A phenylalanine on a surface loop, right beside a leucine, is the landmark of this site on a calcium-binding protein from Microvirga. Nearby strands add more aromatic side chains, with polar and charged residues around them.

The target sequence: MPYNYILRDAFGGRIDSNTDVIYGKESNQTNGGKDVIKGLGGNDTIYANSGNDIIDAGTGDDLINSGFGDDIFYFGQNSGYDTIKDFGHSTGNRDKIVVDGIYNGYFKSLFTGEVVLKFDHNRDGSTDAWVLLSGVGESEWLSAGNVIVTNPSASEFVLAKAELAKWDQANASFFGV

The starting design, a 75-residue helical minibinder: GRRRIEELLRKFQETEDDELAERYLRMLIEEMGRFREDALRTGEGLQDKMRFFERKLAEMHQAMEAFEKRLKAKQ

All structures and binding effects here are computed, and it would take experiments to confirm them. Every substitution is in the binder, where positions 29 and 32 lie on helix 2 and the others discussed lie on helix 3. The starting design is the current lead until a variant improves on it.

Trial 1 combines I29F and H61I. Ile29 rests against the target's Leu110 and Phe111, and His61 against its Phe107. The variant is a far poorer predicted binder, with no reliable placement on the target. Phenylalanine may crowd the loop, or isoleucine may be a bad substitute for a flat ring, but the pair cannot be separated.

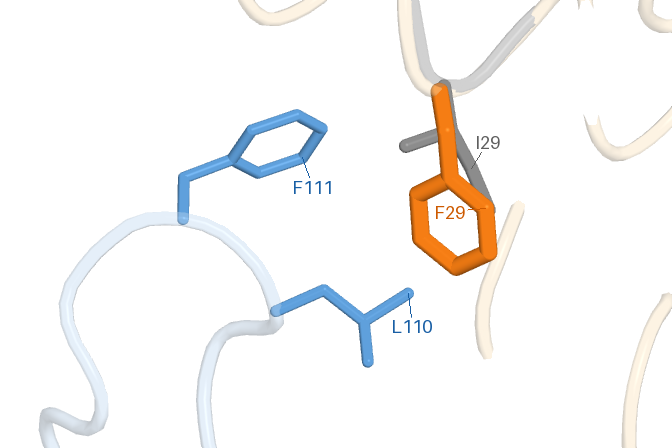
I29F beside target Leu110 and Phe111, overlaid on the earlier pose, with the old side chain gray, the new one orange and target residues blue. Throughout, dashed lines are the polar contacts of just the one model drawn; the discussion ignores those that don't recur across predictions.

Trial 2 makes M32L and E54N. Met32 touches the target's Phe111, while Glu54 lies against its Tyr81 and Leu132 and hydrogen-bonds to its Thr83. This is a much better predicted binder, and it becomes the current lead. Leu32 keeps the Phe111 contact, whereas Asn54 only grazes its target neighbours. Removing a charge from a partly greasy patch could help, as could the less flexible leucine, though neither is tested alone.

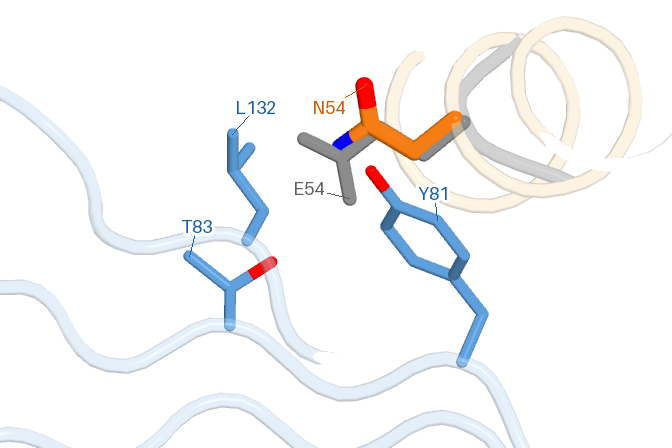
E54N with target Tyr81, Thr83 and Leu132.

Trial 3 pairs R55L with H61Y. Arg55 forms a salt bridge with the target's Asp61, and the binder's His61 now touches both Phe107 and Leu110. A far poorer predicted binder results, and no dependable complex emerges. Leucine cannot pair with a carboxylate and tyrosine needs more room than histidine, so either could be responsible.

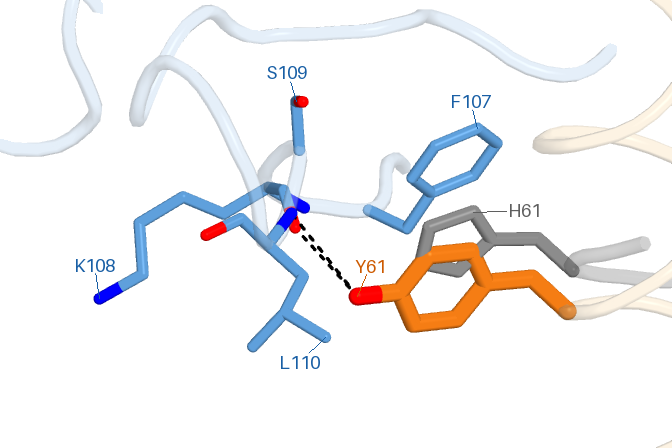
H61Y with target Phe107, Lys108, Ser109 and Leu110.

Trial 4 changes only that histidine next to Phe107 and Leu110, with H61Q. It too is a much poorer predicted binder. Gln61 keeps both contacts, reaches the target's Ser109 and hydrogen-bonds to the backbone of Lys108 and Leu110. Elsewhere, however, binder Ile29 loses Phe111 as Arg36 moves onto it, Leu57 loses Ser109, and Gln62 loses the target's Trp130. The new bonds seem to come at the cost of how the helices sit.

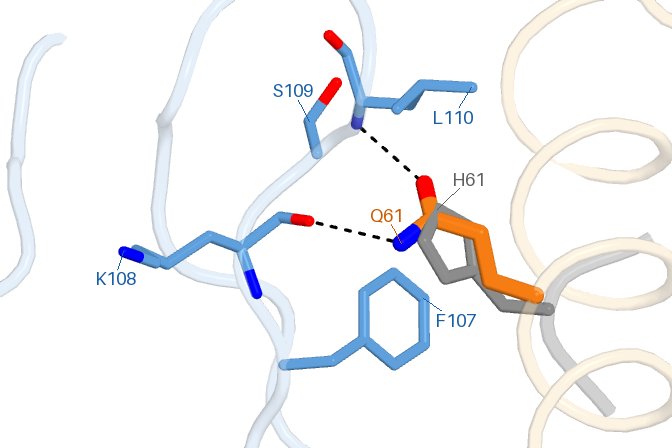
H61Q with target Phe107, Lys108, Ser109 and Leu110.

In trial 5, I29V shortens the isoleucine on the Leu110–Phe111 loop, and N54E restores glutamate where asparagine skims Tyr81, Thr83 and Leu132. The pair gives a far poorer predicted binder whose position on the target is uncertain. That fits a penalty for charge at 54, although the valine could also contribute.

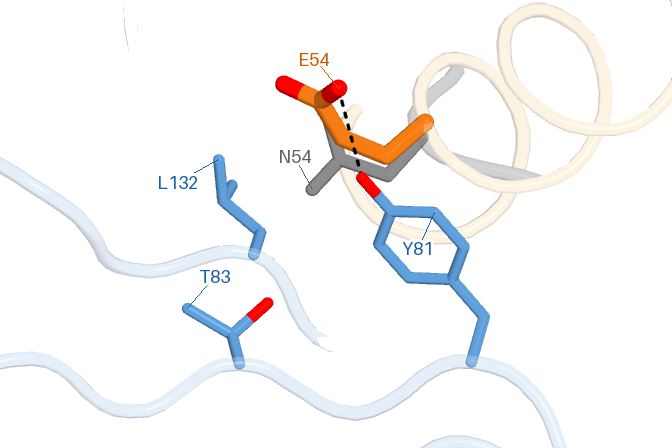
N54E with target Tyr81, Thr83 and Leu132.

Trial 6, R55E, reverses the charge of the arginine paired with the target's Asp61. On its own, this makes a much poorer predicted binder, with no trustworthy docked structure. The likely reason is that an attraction has become a repulsion between carboxylates.

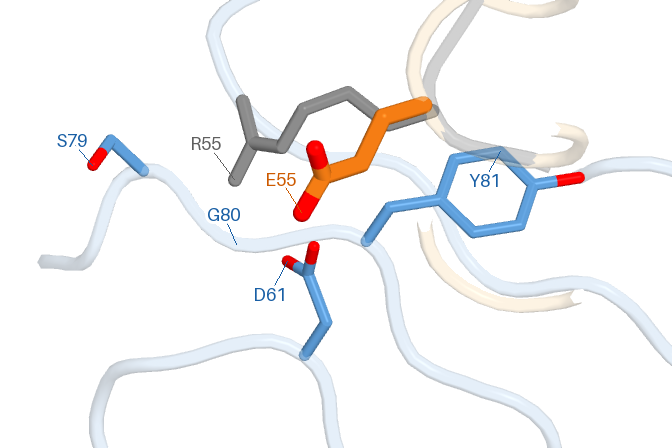
R55E overlaid on the earlier pose, with target Asp61, Gly80 and Tyr81.

Trial 7 is L57E, at a leucine lying against the target's Phe107, Ser109 and Phe111. The variant is a better predicted binder and takes over as the current lead. Glu57 retains those contacts and adds hydrogen bonds to Ser109 and the Leu110 backbone, while binder Arg51 gives up bonds to the target's Thr45 and Asp44 backbone. Glutamate probably suits this spot because its carbon stem covers the rings while its tip finds polar partners that leucine cannot use.

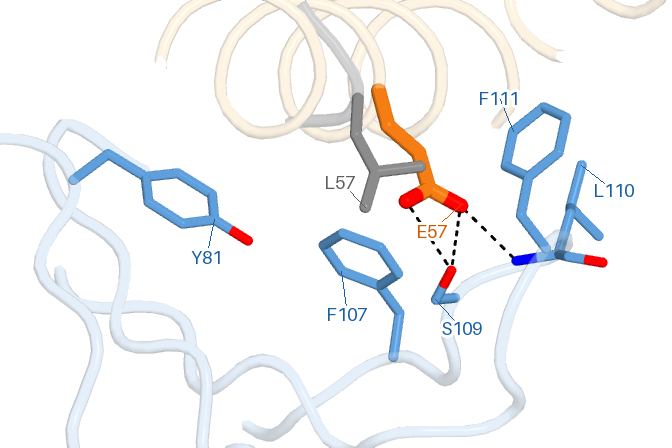
L57E with target Phe107, Ser109, Leu110 and Phe111.

Trial 8 brings E57R and M60Y, replacing that hydrogen-bonded glutamate and a methionine that only brushes Leu110 and Phe111. Together they yield a far poorer predicted binder that finds no convincing position. Arginine's side chain cannot accept a hydrogen bond from the backbone, and tyrosine may add crowding.

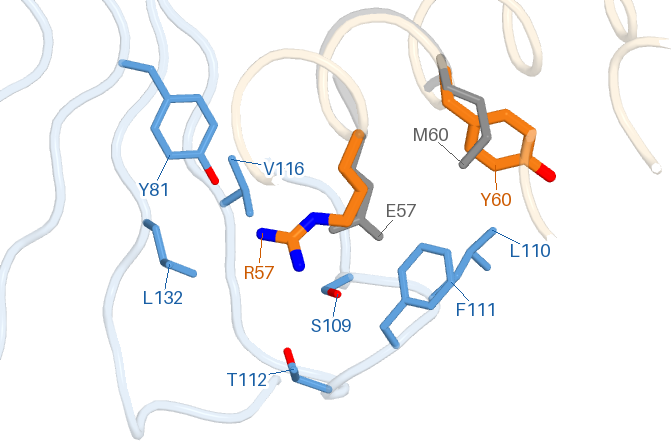
E57R and M60Y overlaid on the earlier pose, with target Ser109, Leu110 and Phe111.

Trial 9 tries N54H, where asparagine in the current lead leans on the target's Tyr81. The result is neither a better nor a poorer predicted binder, so Asn54 stays. His54 touches Leu132 as well as Tyr81, suggesting there is room for a larger, mostly neutral side chain but little reward for it.

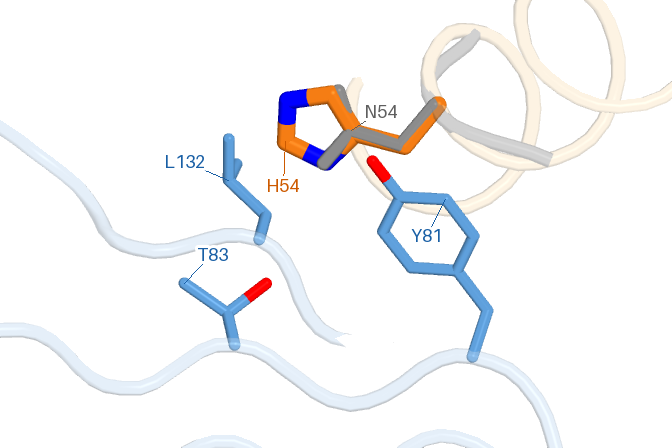
N54H with target Tyr81, Thr83 and Leu132.

Trial 10 joins F53Y and N54D, at residues touching the target's Phe111 and Tyr81 respectively. This variant is a much poorer predicted binder. Both contacts survive, yet binder Ile29, Leu32 and Glu57 all lose Phe111, while Arg36 gains it and Glu57 settles against Leu110. The added hydroxyl may disturb the cluster around Phe111, or an acid at 54 may be unwelcome.

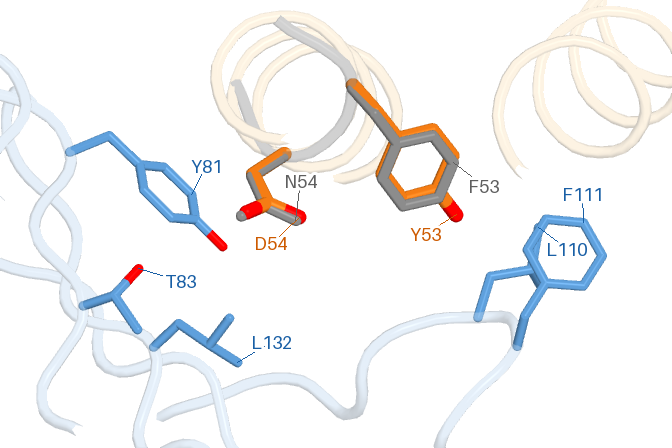
N54D and F53Y with target Tyr81, Thr83, Leu110 and Phe111.

Trial 11 makes E57F and M64Q. Glu57 bonds to Ser109 and the Leu110 backbone, while Met64 has no consistent target contact in the current lead. Again the outcome is a far poorer predicted binder. Phe57 touches the target from Phe107 through to Ser109, Leu110 and Phe111 but makes no hydrogen bonds, binder Arg36 reaches Phe111, and Gln64 remains free. The lost bonds are the likelier cause, though not an isolated one.

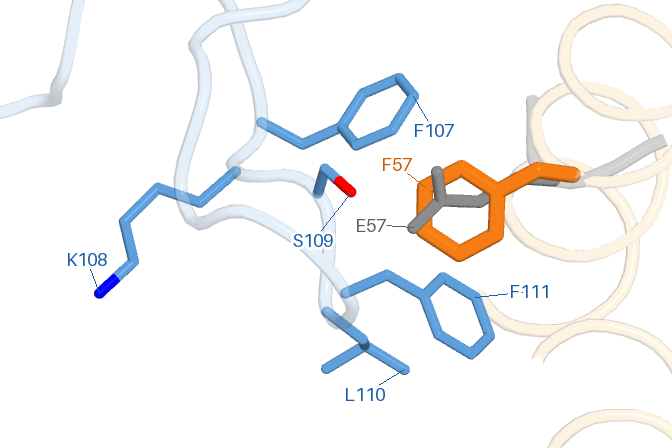
E57F with target Phe107, Ser109, Leu110 and Phe111.

Trial 12, Q62L, removes a glutamine that hydrogen-bonds to the backbone of the target's Thr127. It is about as good a predicted binder as the current lead, which is kept. Leu62 makes only glancing contact with Ser126, Thr127 and Trp130, so the original bond apparently adds little.

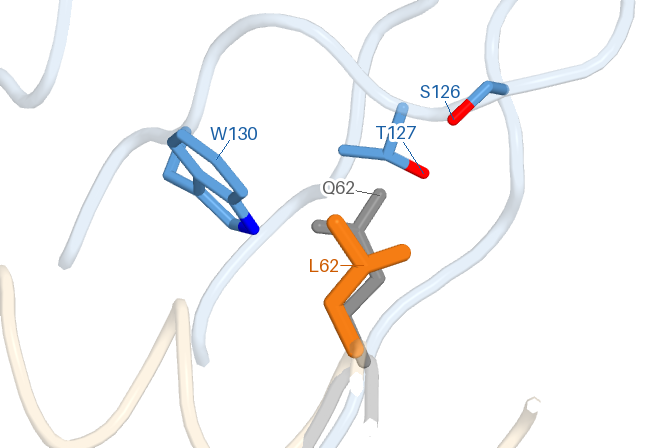
Q62L with target Ser126, Thr127 and Trp130.

Trial 13 returns to the arginine bridging to the target's Asp61, with R55H. The variant is an essentially equivalent predicted binder and is not carried forward. His55 hydrogen-bonds to Asp61 and touches Tyr81, while binder Arg51 loses its bond to the Asp61 backbone. A hydrogen-bond donor thus seems able to stand in for the salt bridge.

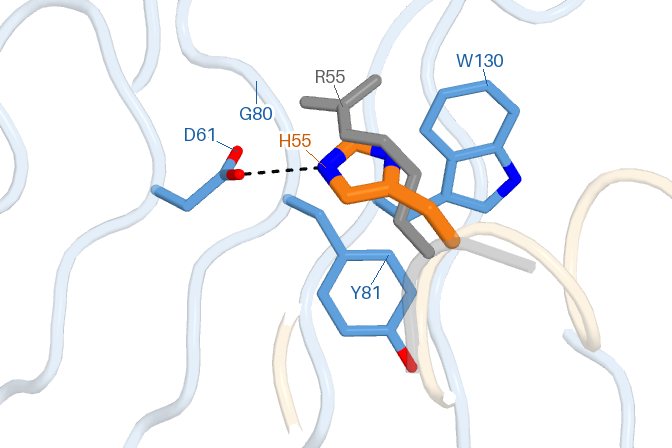
R55H with target Asp61, Gly80, Tyr81 and Trp130.

Trial 14 tests I29V alone, at the isoleucine touching Leu110 and Phe111. As a predicted binder it is about level with the current lead, and Ile29 is retained. Val29 lets go of Leu110 but holds Phe111. This points to N54E, or the combination, as the problem in trial 5, although the lead has changed since then.

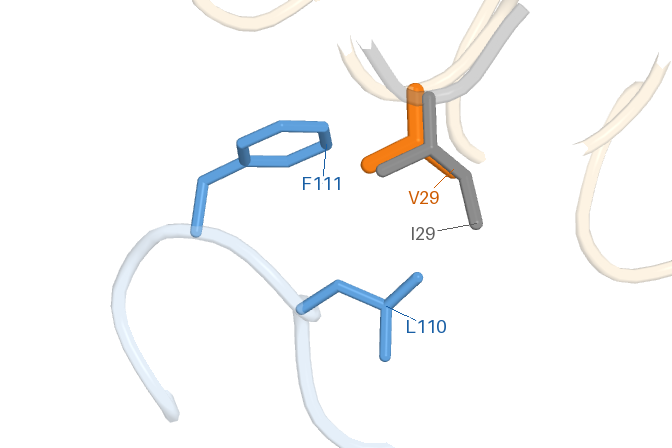
I29V with target Leu110 and Phe111.

Trial 15 combines R51K and R55E. Arg51 lies against the target's Asn43 and Asp61 and bonds to the latter's backbone, while Arg55 pairs with its carboxylate. This is a far poorer predicted binder. Lys51 forms its own salt bridge to Asp61, and binder His61 picks up Leu110, but Glu55 sits close to Asp61's negative charge. The lysine evidently fails to rescue the substitution from trial 6.

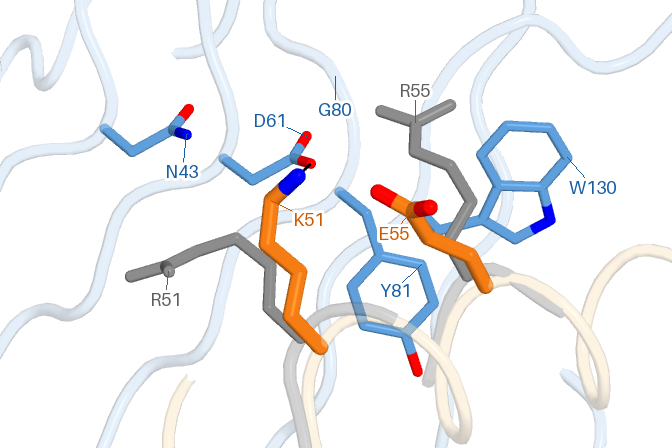
R51K and R55E with target Asn43, Asp61 and Tyr81.

In trial 16, L32D replaces a leucine on Phe111, and E57K replaces the glutamate bonded to Ser109 and Leu110. The variant is a much poorer predicted binder, and its placement is unresolved. Aspartate puts a charge against an aromatic face and lysine cannot accept the hydrogen bonds, so both are plausible causes.

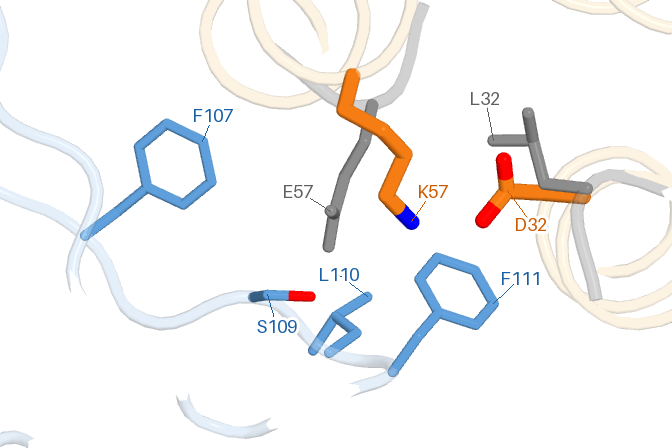
E57K and L32D overlaid on the earlier pose, with target Phe107, Ser109, Leu110 and Phe111.

Trial 17 makes M64F and E65P. Met64 has no steady target partner, and Glu65 forms a salt bridge with the target's Lys118. A poorer predicted binder follows, though the drop is milder than the others so far. Phe64 just reaches Leu110 and Pro65 makes no lasting contact. The missing bridge may matter, and proline could also distort the helix.

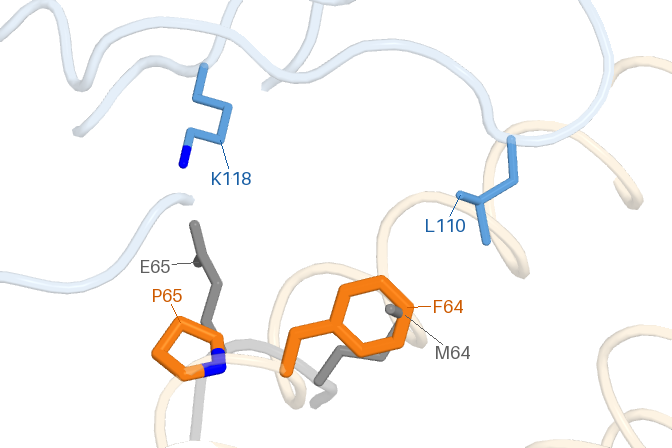
E65P and M64F with target Leu110 and Lys118.

Trial 18 is E57P, at the glutamate spanning Phe107, Ser109 and Phe111. It gives a far poorer predicted binder. Pro57 touches only Ser109 and loses the hydrogen bonds. Binder Ile29, Arg51 and Asn54 lose their links to Leu110, the Asp61 backbone and Tyr81 respectively, while Gln47 gains contacts with the target's Thr45, Tyr47 and Leu63. A mid-helix proline probably shifts the whole binding face.

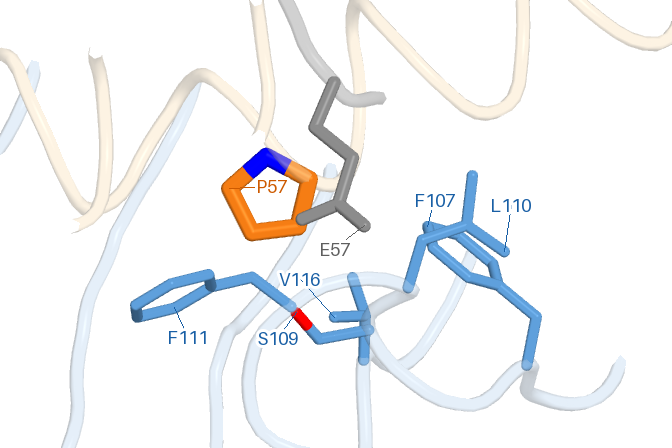
E57P with target Phe107, Ser109, Leu110 and Phe111.

The best design overall is the one from trial 7, carrying M32L, E54N and L57E. It is a far better predicted binder than the start, and its interface is modelled with confidence.

The final sequence: GRRRIEELLRKFQETEDDELAERYLRMLIEELGRFREDALRTGEGLQDKMRFFNRKEAEMHQAMEAFEKRLKAKQ

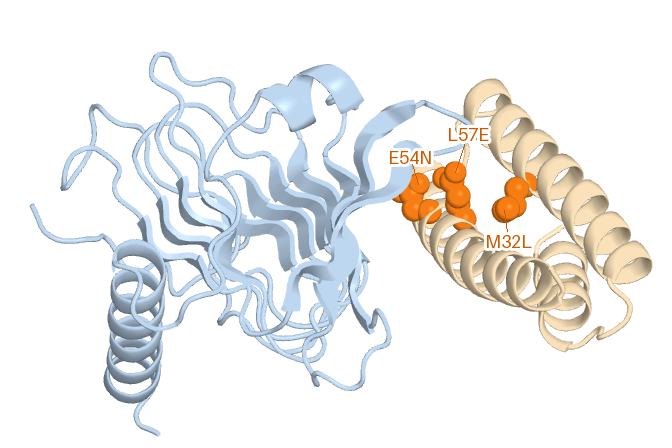
The final complex, with the target pale blue, the binder pale orange and side chains that differ from the start as orange spheres.

For this target, the predictions favor a nonpolar cluster around its Phe111, made from binder Ile29 (or valine), Leu32 and Phe53. They favor glutamate at 57, where it can cover Phe107 and Phe111 while bonding to Ser109 and the Leu110 backbone, and histidine at 61 against Phe107. Position 54, beside the target's Tyr81, does best with asparagine or histidine, and position 55 with a donor for the target's Asp61, either arginine or histidine.

The final model also has binder Ala58 against Tyr81, Phe107 and Trp130, Arg51 by Asn43 and Asp61, Gln47 bonded to Thr45 and Glu65 paired with Lys118, though none of these is tested alone. Position 62 looks more forgiving. The clearest things to avoid are glutamate at 55, proline at 57 and glutamine at 61. Acids at 32 or 54, basic or aromatic residues at 57 and proline at 65 also look unfavorable, but that evidence comes only from paired substitutions.